Nanobody substitutions against the UPF0102 protein JSR17_00070

The starting nanobody covered a helical face of JSR17_00070, a UPF0102 protein from Pseudomonadota. This surface offered three arginines, a tyrosine and a histidine, beside a loop bearing lysine and methionine. All structures and binding effects described here were computed, and none was measured.

Target sequence: MFKEPPFSPKPTHLEGKKQSPTQSKGHFAETLALEYLQKNGLKYITRQFSCKMGEIDLIMQDINEVVFVEVRSLTNPQYGEPFETITYGKQRKILRTARYFLHCYPWTNEYSARIDVVSISGNQLNPKITWIPNAFGVE

Starting nanobody, the first running best: EVQLVESGGGLVQAGGSLRLSCAASGSISSADFVGWYRQAPGKQRVVVASIRKNGKLNYSNSVKGRFTISRDNAKNTVYLQMNSLKPEDTAVYYCWLFDIEADDYWGQGTQVTVSS

Computed backbone of the complex, before any changes:
Amino acid sequence: MFKEPPFSPKPTHLEGKKQSPTQSKGHFAETLALEYLQKNGLKYITRQFSCKMGEIDLIMQDINEVVFVEVRSLTNPQYGEPFETITYGKQRKILRTARYFLHCYPWTNEYSARIDVVSISGNQLNPKITWIPNAFGVE
Amino acid sequence: EVQLVESGGGLVQAGGSLRLSCAASGSISSADFVGWYRQAPGKQRVVVASIRKNGKLNYSNSVKGRFTISRDNAKNTVYLQMNSLKPEDTAVYYCWLFDIEADDYWGQGTQVTVSS
Repeated sequence: MFKEPPFSPKPTHLEGKKQSPTQSKGHFAETLALEYLQKNGLKYITRQFSCKMGEIDLIMQDINEVVFVEVRSLTNPQYGEPFETITYGKQRKILRTARYFLHCYPWTNEYSARIDVVSISGNQLNPKITWIPNAFGVE
Repeated sequence: EVQLVESGGGLVQAGGSLRLSCAASGSISSADFVGWYRQAPGKQRVVVASIRKNGKLNYSNSVKGRFTISRDNAKNTVYLQMNSLKPEDTAVYYCWLFDIEADDYWGQGTQVTVSS
């Protein structure tokens, strides 16, 4: 039986920060990633969920999974592959922040969870989007 | 570092009860969450029940009405009373403590097996 995603109450965690030029570029990459994932059938839950230990760029739903998305923006493709630049420490912070979200919003108890990476590379006029589902494991 | 030691697992027939205990080596009252996860064979570790710092309790739908989570802050112990057990409750149960200022801490797990 196919579970309908619940329309959860919006988290009270607000995106109240003023945008700087660097944050505006990151917001653009996040918007591209969001649109890409929605086109591929994922449903939006929230974005820029943050707490003391870290931040999750996008949180989406894929049928019976809560999908935590790390968005990477590489303006210099010479230096980076998306998943190769995510250190163990960064991965751990993402995992901890994801667990925090799941416990803050208990409707998620009925769902599996996964971590995806979406990389935005190339120039702003012709961006290349690379989506890596299950990019690193929840142990 | 906080160490967590689970106890109380075992074999029980369907309809039976078990009480799991989790003794912590440090304070649990300051933790943002304390709770229980379980992992059935071949499946992802999933939430069973948790207690927030403010005392709010949360349960997965599969255990609501059958399981009760509680804690004793003076003894630094978290409990899971499991009633009306079903074969699908068979799993390794892990105690979990989340401290936003420090780390996640996990117990070694205790096996619960519910025979039909």

Numbering is sequential along each chain, with no antibody scheme. Each variant was made from the running best and compared with it.

W96L+D104N changed two CDR3 residues: Trp96, which lay against the target's Arg99 and His103, and Asp104, which formed salt bridges with its Arg96 and Arg99. The pair was predicted to weaken binding greatly. No reliable pose emerged, perhaps because a ring and a charge were lost together.

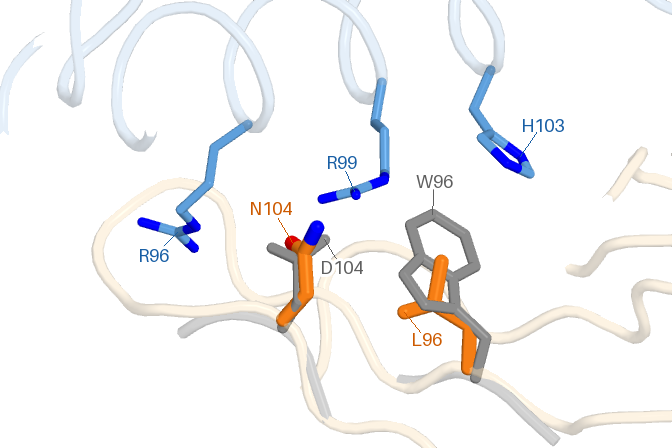
W96L+D104N on the earlier pose, with old side chains gray, new ones orange, and target Arg96, Arg99 and His103 blue. Each close-up shows one of several predicted models, with close polar atoms joined by dashes; the discussion ignores those that don't recur across predictions.

W96Y+D104M replaced the same tryptophan and aspartate. Predicted binding was essentially unchanged, and the running best stayed. Tyr96 packed against and hydrogen-bonded to the target's His103, while Met104 rested on its Arg99. The binder's Phe33 and Phe98 gained contacts as some framework contacts disappeared. Extra packing may have offset the lost salt bridges.

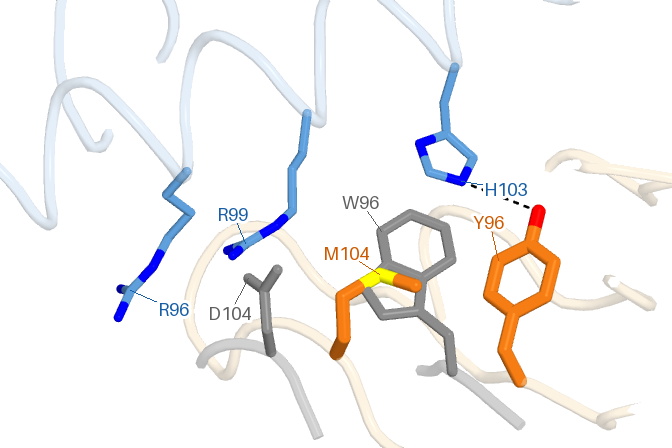
W96Y+D104M with target Arg96, Arg99 and His103.

F33G+D104R removed the CDR1 ring that touched the target's Tyr100 and His103 and reversed the charge facing its arginines. A large destabilization of the complex was predicted, with no dependable pose. Lost packing and charge repulsion were both plausible causes.

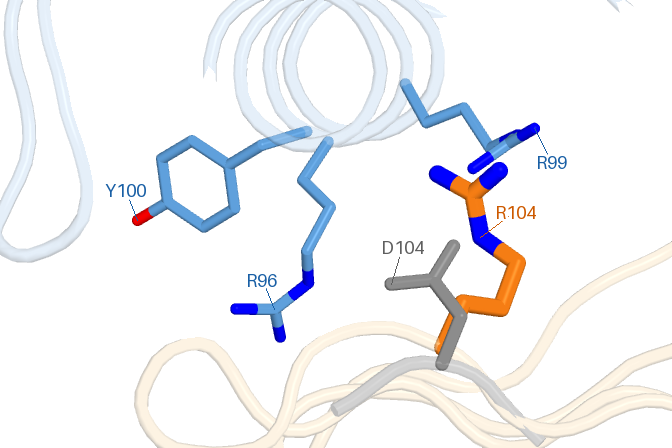
D104R on the earlier pose, with target Arg96, Arg99 and Tyr100.

S50N+R52Q+F98L altered CDR2 residues Ser50, hydrogen-bonded to the target's His103, and Arg52, which grazed its Cys104, along with Phe98, which lay against its Met53, Arg96 and Tyr100. This variant was predicted to weaken binding sharply. Its placement was uncertain, though leucine may have filled the phenylalanine's space poorly.

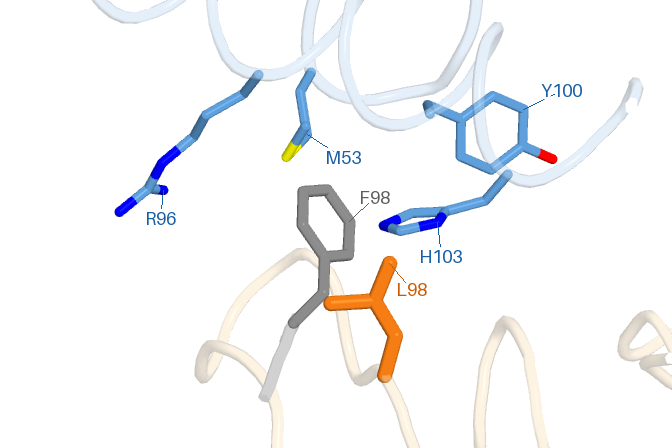
F98L with target Met53, Arg96, Tyr100 and His103.

F98Y+D99P+I100F changed that phenylalanine, Asp99, which made a backbone hydrogen bond to the target's Arg96, and Ile100, which contacted its Lys52, Met53 and Tyr100. The complex was predicted to be destabilized, and no pose was trustworthy. Proline could have distorted CDR3, or the larger rings crowded it.

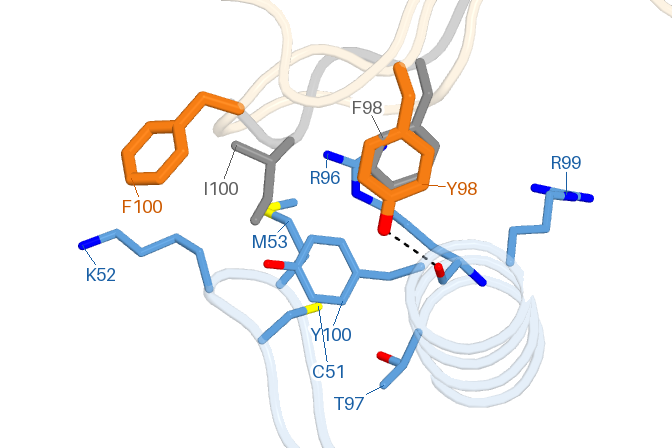
F98Y+I100F with target residues including Met53, Arg96 and Tyr100.

D104Y alone replaced the aspartate paired with the target's Arg96 and Arg99. It was predicted to weaken binding and left the pose unresolved. Since methionine had been tolerated alongside W96Y, the rigid ring's bulk may have mattered as well as the lost charge.

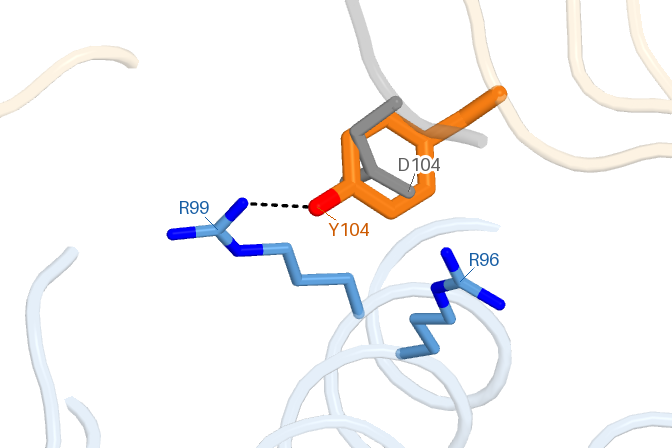
D104Y with target Arg96 and Arg99.

F33T+F98I exchanged both phenylalanines flanking the target's Tyr100 for beta-branched residues. The prediction was a greatly destabilized complex without a settled pose. Smaller side chains probably could not replace the rings' broad surfaces.

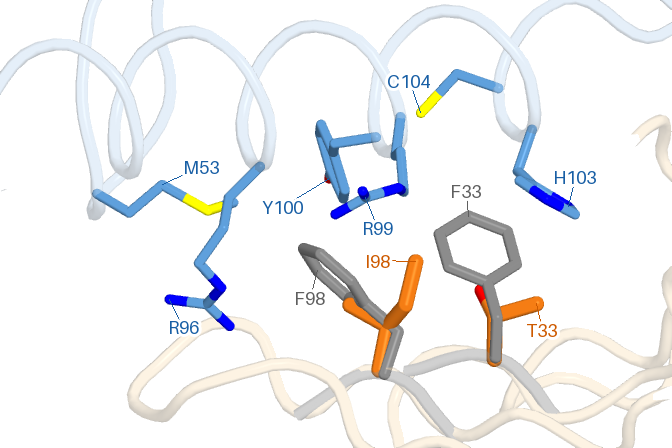
F33T+F98I on the earlier pose, with target residues including Tyr100 and His103.

F33W+S50R+D103Q enlarged two residues touching the target's His103 and neutralized the binder's Asp103, which was salt-bridged to the target's Arg92 and Arg96. Together they were predicted to weaken binding severely. No credible pose remained to distinguish crowding from lost charge pairing.

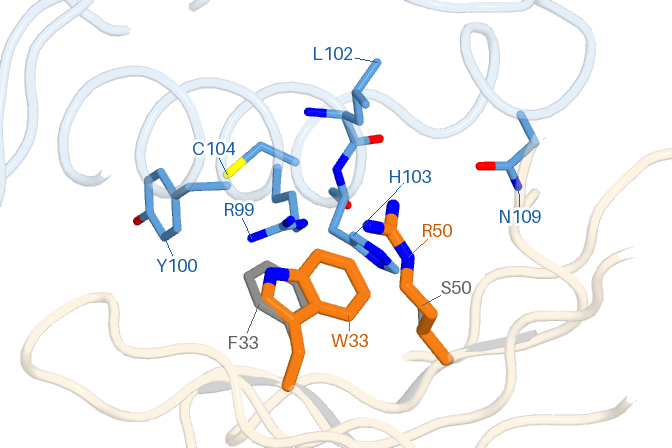
F33W+S50R on the earlier pose, with target residues including Tyr100, His103 and Cys104.

N58R replaced the CDR2 asparagine resting on the target's Pro106. It was predicted to destabilize the complex and gave no firm pose. A long, charged side chain may have suited this nonpolar spot poorly.

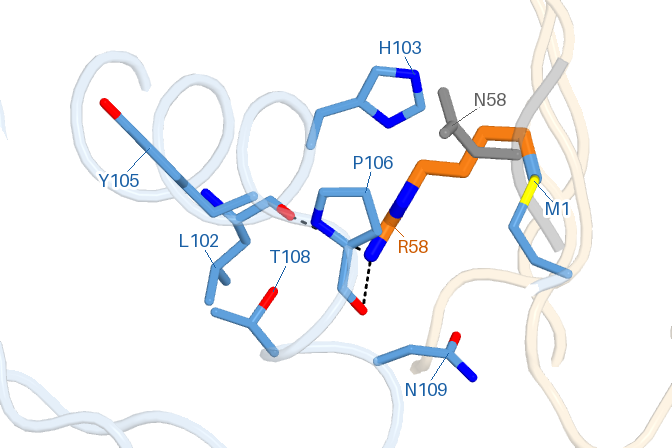
N58R with target residues including His103, Pro106 and Asn109.

N58R+I100V+E101D repeated that substitution and shortened Ile100 and Glu101, both touching the target's Lys52, the glutamate through a salt bridge. Binding was predicted to weaken greatly, again with no clear pose. The drop exceeded that of N58R alone, possibly because aspartate reached the lysine less easily.

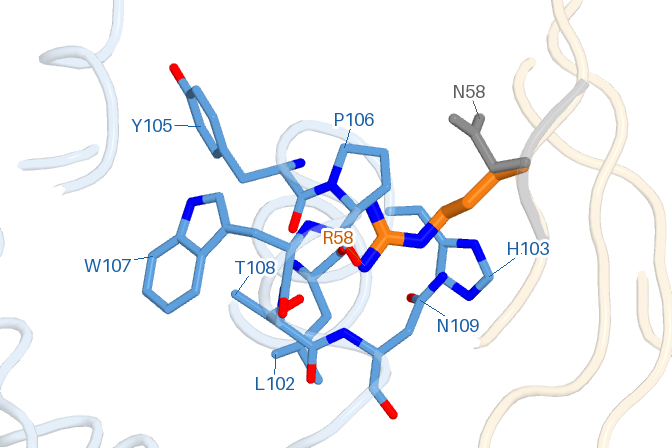
N58R on the earlier pose, with target residues including His103, Pro106 and Asn109.

F33L+D104Y removed the ring against the target's Tyr100 and His103 and the acid facing its arginines. This combination was predicted to destabilize the complex strongly, and its pose was indeterminate. It fared worse than D104Y alone, suggesting that leucine was a poor stand-in for Phe33.

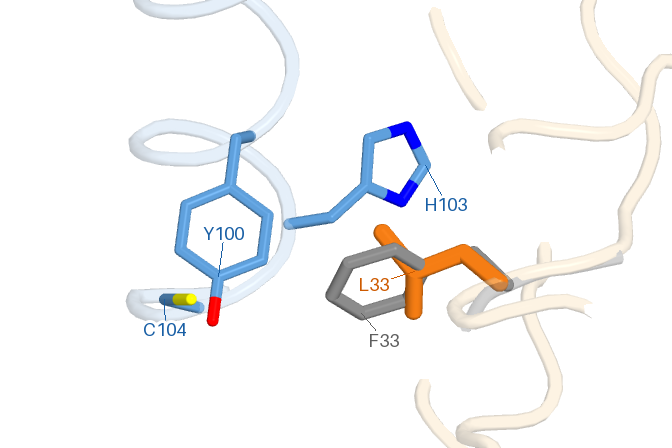
F33L on the earlier pose, with target Tyr100, His103 and Cys104.

I100W+D104A enlarged the residue against the target's Lys52, Met53 and Tyr100 and truncated the arginine-binding aspartate. A large weakening of binding was predicted, without a convincing pose. Tryptophan may have been too big, while alanine offered neither charge nor much packing.

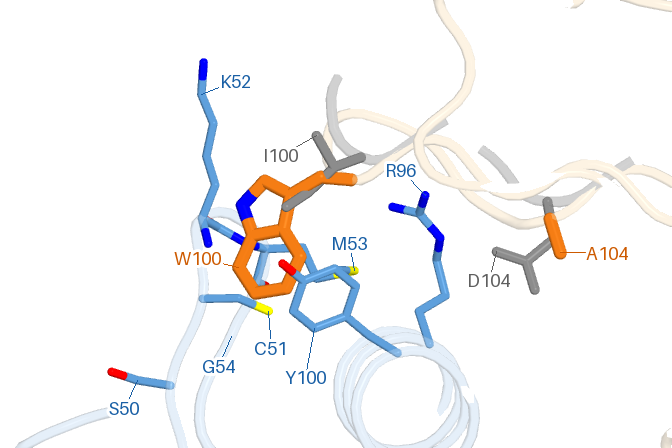
I100W+D104A on the earlier pose, with target residues including Lys52, Met53 and Arg96.

R52H replaced the CDR2 arginine that only brushed the target's Cys104. It was predicted to strengthen binding and became the running best. The pose shifted, and His52 packed against and hydrogen-bonded to the target's Tyr100. The binder's Phe33 reached the target's Cys104 and some framework contacts were lost. The target's Lys52 gained a salt bridge with the binder's Asp32, though the like-charged binder Lys53 also came close. A compact polar ring probably suited the tyrosine better than arginine had.

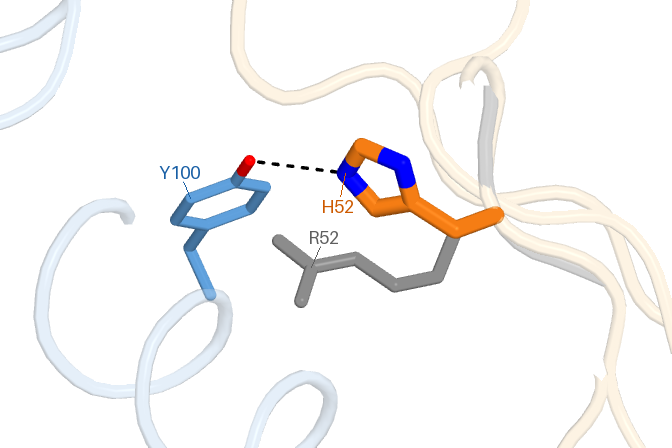
R52H with target Tyr100, the old binder laid onto the new pose.

K56N+N58W+D99E changed Lys56, which had no persistent contact, Asn58, on the target's Pro106, and Asp99, with its backbone bond to the target's Arg96. The variant was predicted to stabilize the complex, and all three substitutions were carried forward. Trp58 lay against Pro106 and the target's Phe7, in a loop near the N terminus, which the binder's Asn56, Phe33 and His52 now touched too. Glu99 held no lasting contact. The binder's Asp103 gained a salt bridge to the target's Arg99, while its Asp32 and Asp104 each lost one. Burial of Phe7 was a likely benefit, though no substitution was isolated.

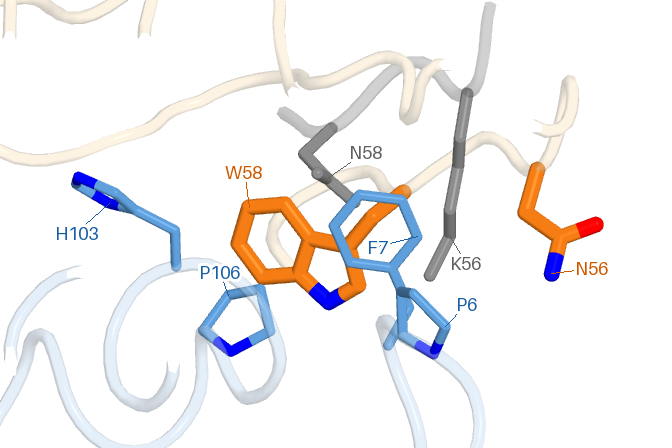
K56N+N58W with target Pro6, Phe7, His103 and Pro106.

I100V+A102Y trimmed Ile100, then against the target's Cys51, Lys52, Met53 and Tyr100, and enlarged Ala102, which skimmed its Arg96. Predicted binding strengthened, making this the running best. Val100 kept all those contacts except Cys51 and added Arg96. Both new residues made backbone hydrogen bonds to Arg96, and the binder's Glu101 made one to the target's Arg92. CDR3 may have settled more closely against the helix.

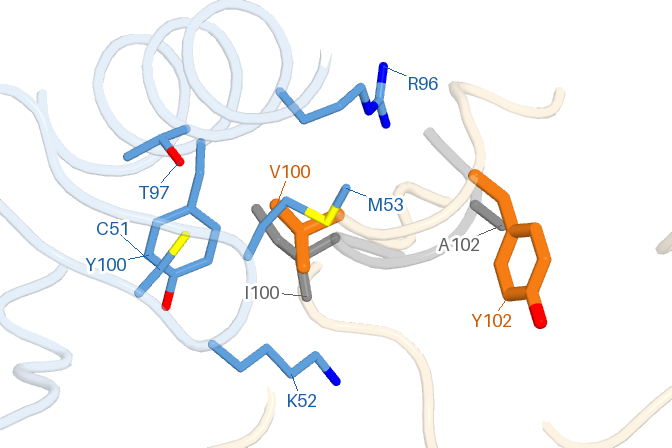
I100V+A102Y with target residues including Met53, Arg96 and Tyr100.

N54Y replaced a CDR2 asparagine in glancing contact with the target's Pro6. It was predicted to destabilize the complex. Tyr54 found no consistent partner, and the binder's Glu99 lost a backbone bond to the target's Arg96 that had returned in the running best. The contacts did not explain this distant effect.

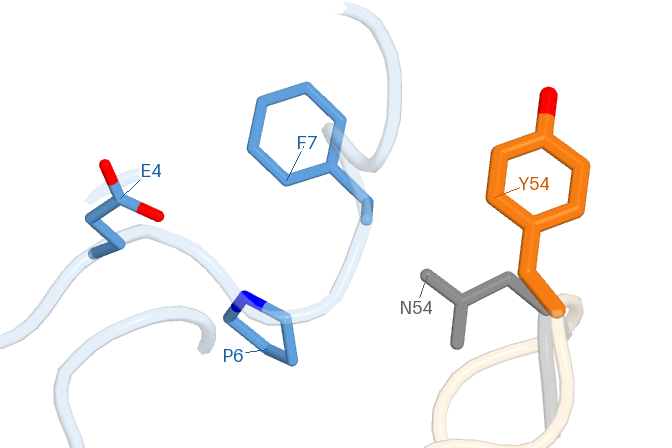
N54Y with target Glu4, Pro6 and Phe7.

D32H+N56L changed Asp32, by then salt-bridged again to the target's Lys52 and touching its Tyr100, and Asn56, which lay on its Phe7. The pair was predicted to weaken binding drastically, leaving no reliable pose. Removing an acid between the target's Lys52 and the binder's Lys53 may have been costly, but leucine could also have contributed.

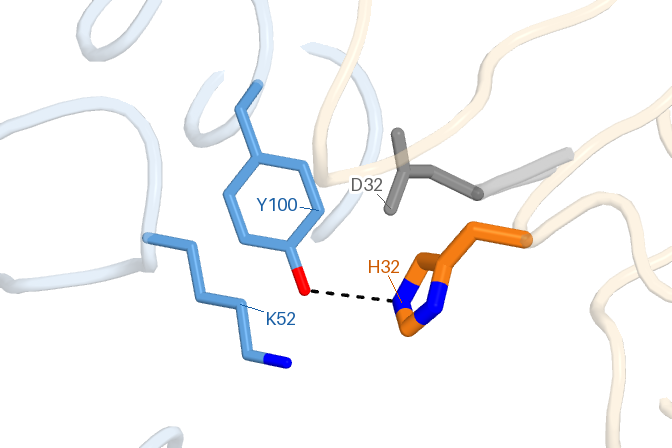
D32H with target Lys52 and Tyr100.

S50L+L57R+Y102A altered Ser50 and Leu57, both at the edge of the target's Phe7, and reverted Tyr102, backbone-bonded to its Arg96. This variant was predicted to stabilize the complex and became the running best. Leu50 packed against Phe7, while Arg57 stayed peripheral. Ala102 took over from Glu101 in making a backbone bond to the target's Arg92. The binder's Val100 reached the target's Cys51, Asp103 made a backbone bond to its Arg96, and Asp104 regained a salt bridge there. Better nonpolar cover of Phe7 plausibly helped, and the tyrosine appeared dispensable.

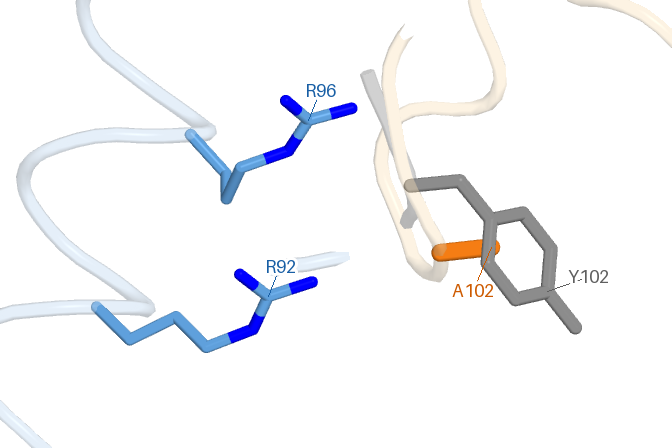
Y102A with target Arg92 and Arg96.

That variant was the best overall. It carried S50L+R52H+K56N+L57R+N58W+D99E+I100V and was predicted, with a confidently modelled interface, to bind far more strongly than the starting nanobody.

Final sequence: EVQLVESGGGLVQAGGSLRLSCAASGSISSADFVGWYRQAPGKQRVVVALIHKNGNRWYSNSVKGRFTISRDNAKNTVYLQMNSLKPEDTAVYYCWLFEVEADDYWGQGTQVTVSS

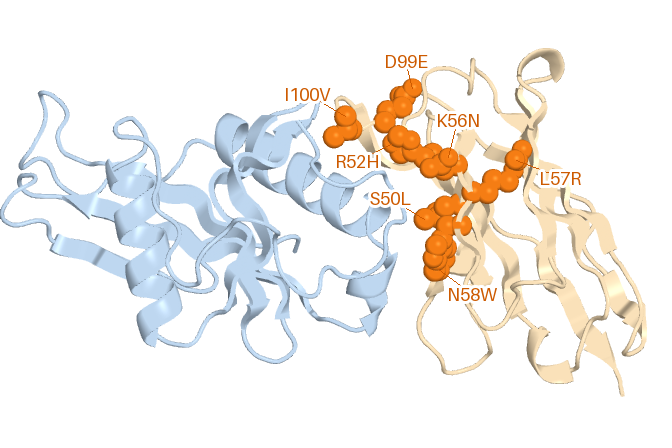
The final complex, with the target pale blue, the binder pale orange and side chains differing from the start as orange spheres.

The predictions favored aromatic cover of the target's Tyr100 and His103 by the binder's Phe33, Trp96 and Phe98, with His52 hydrogen-bonding to the tyrosine, the only gain traced to a single substitution. They also favored enclosing the target's Phe7 with Leu50, Asn56 and Trp58, the last also covering its Pro106. The target's Met53 suited a small aliphatic residue at binder position 100. Its Arg92, Arg96 and Arg99 were met by CDR3 backbone hydrogen bonds and an acid at binder position 104, although methionine was tolerated there alongside Tyr96.

The predictions disfavored arginine at binder position 58 and tyrosine at 54 or 104. Variants that replaced Phe33, Phe98 or Asp32, or put a large ring at binder position 100, also fared poorly, but always carried other substitutions, so those warnings were less certain.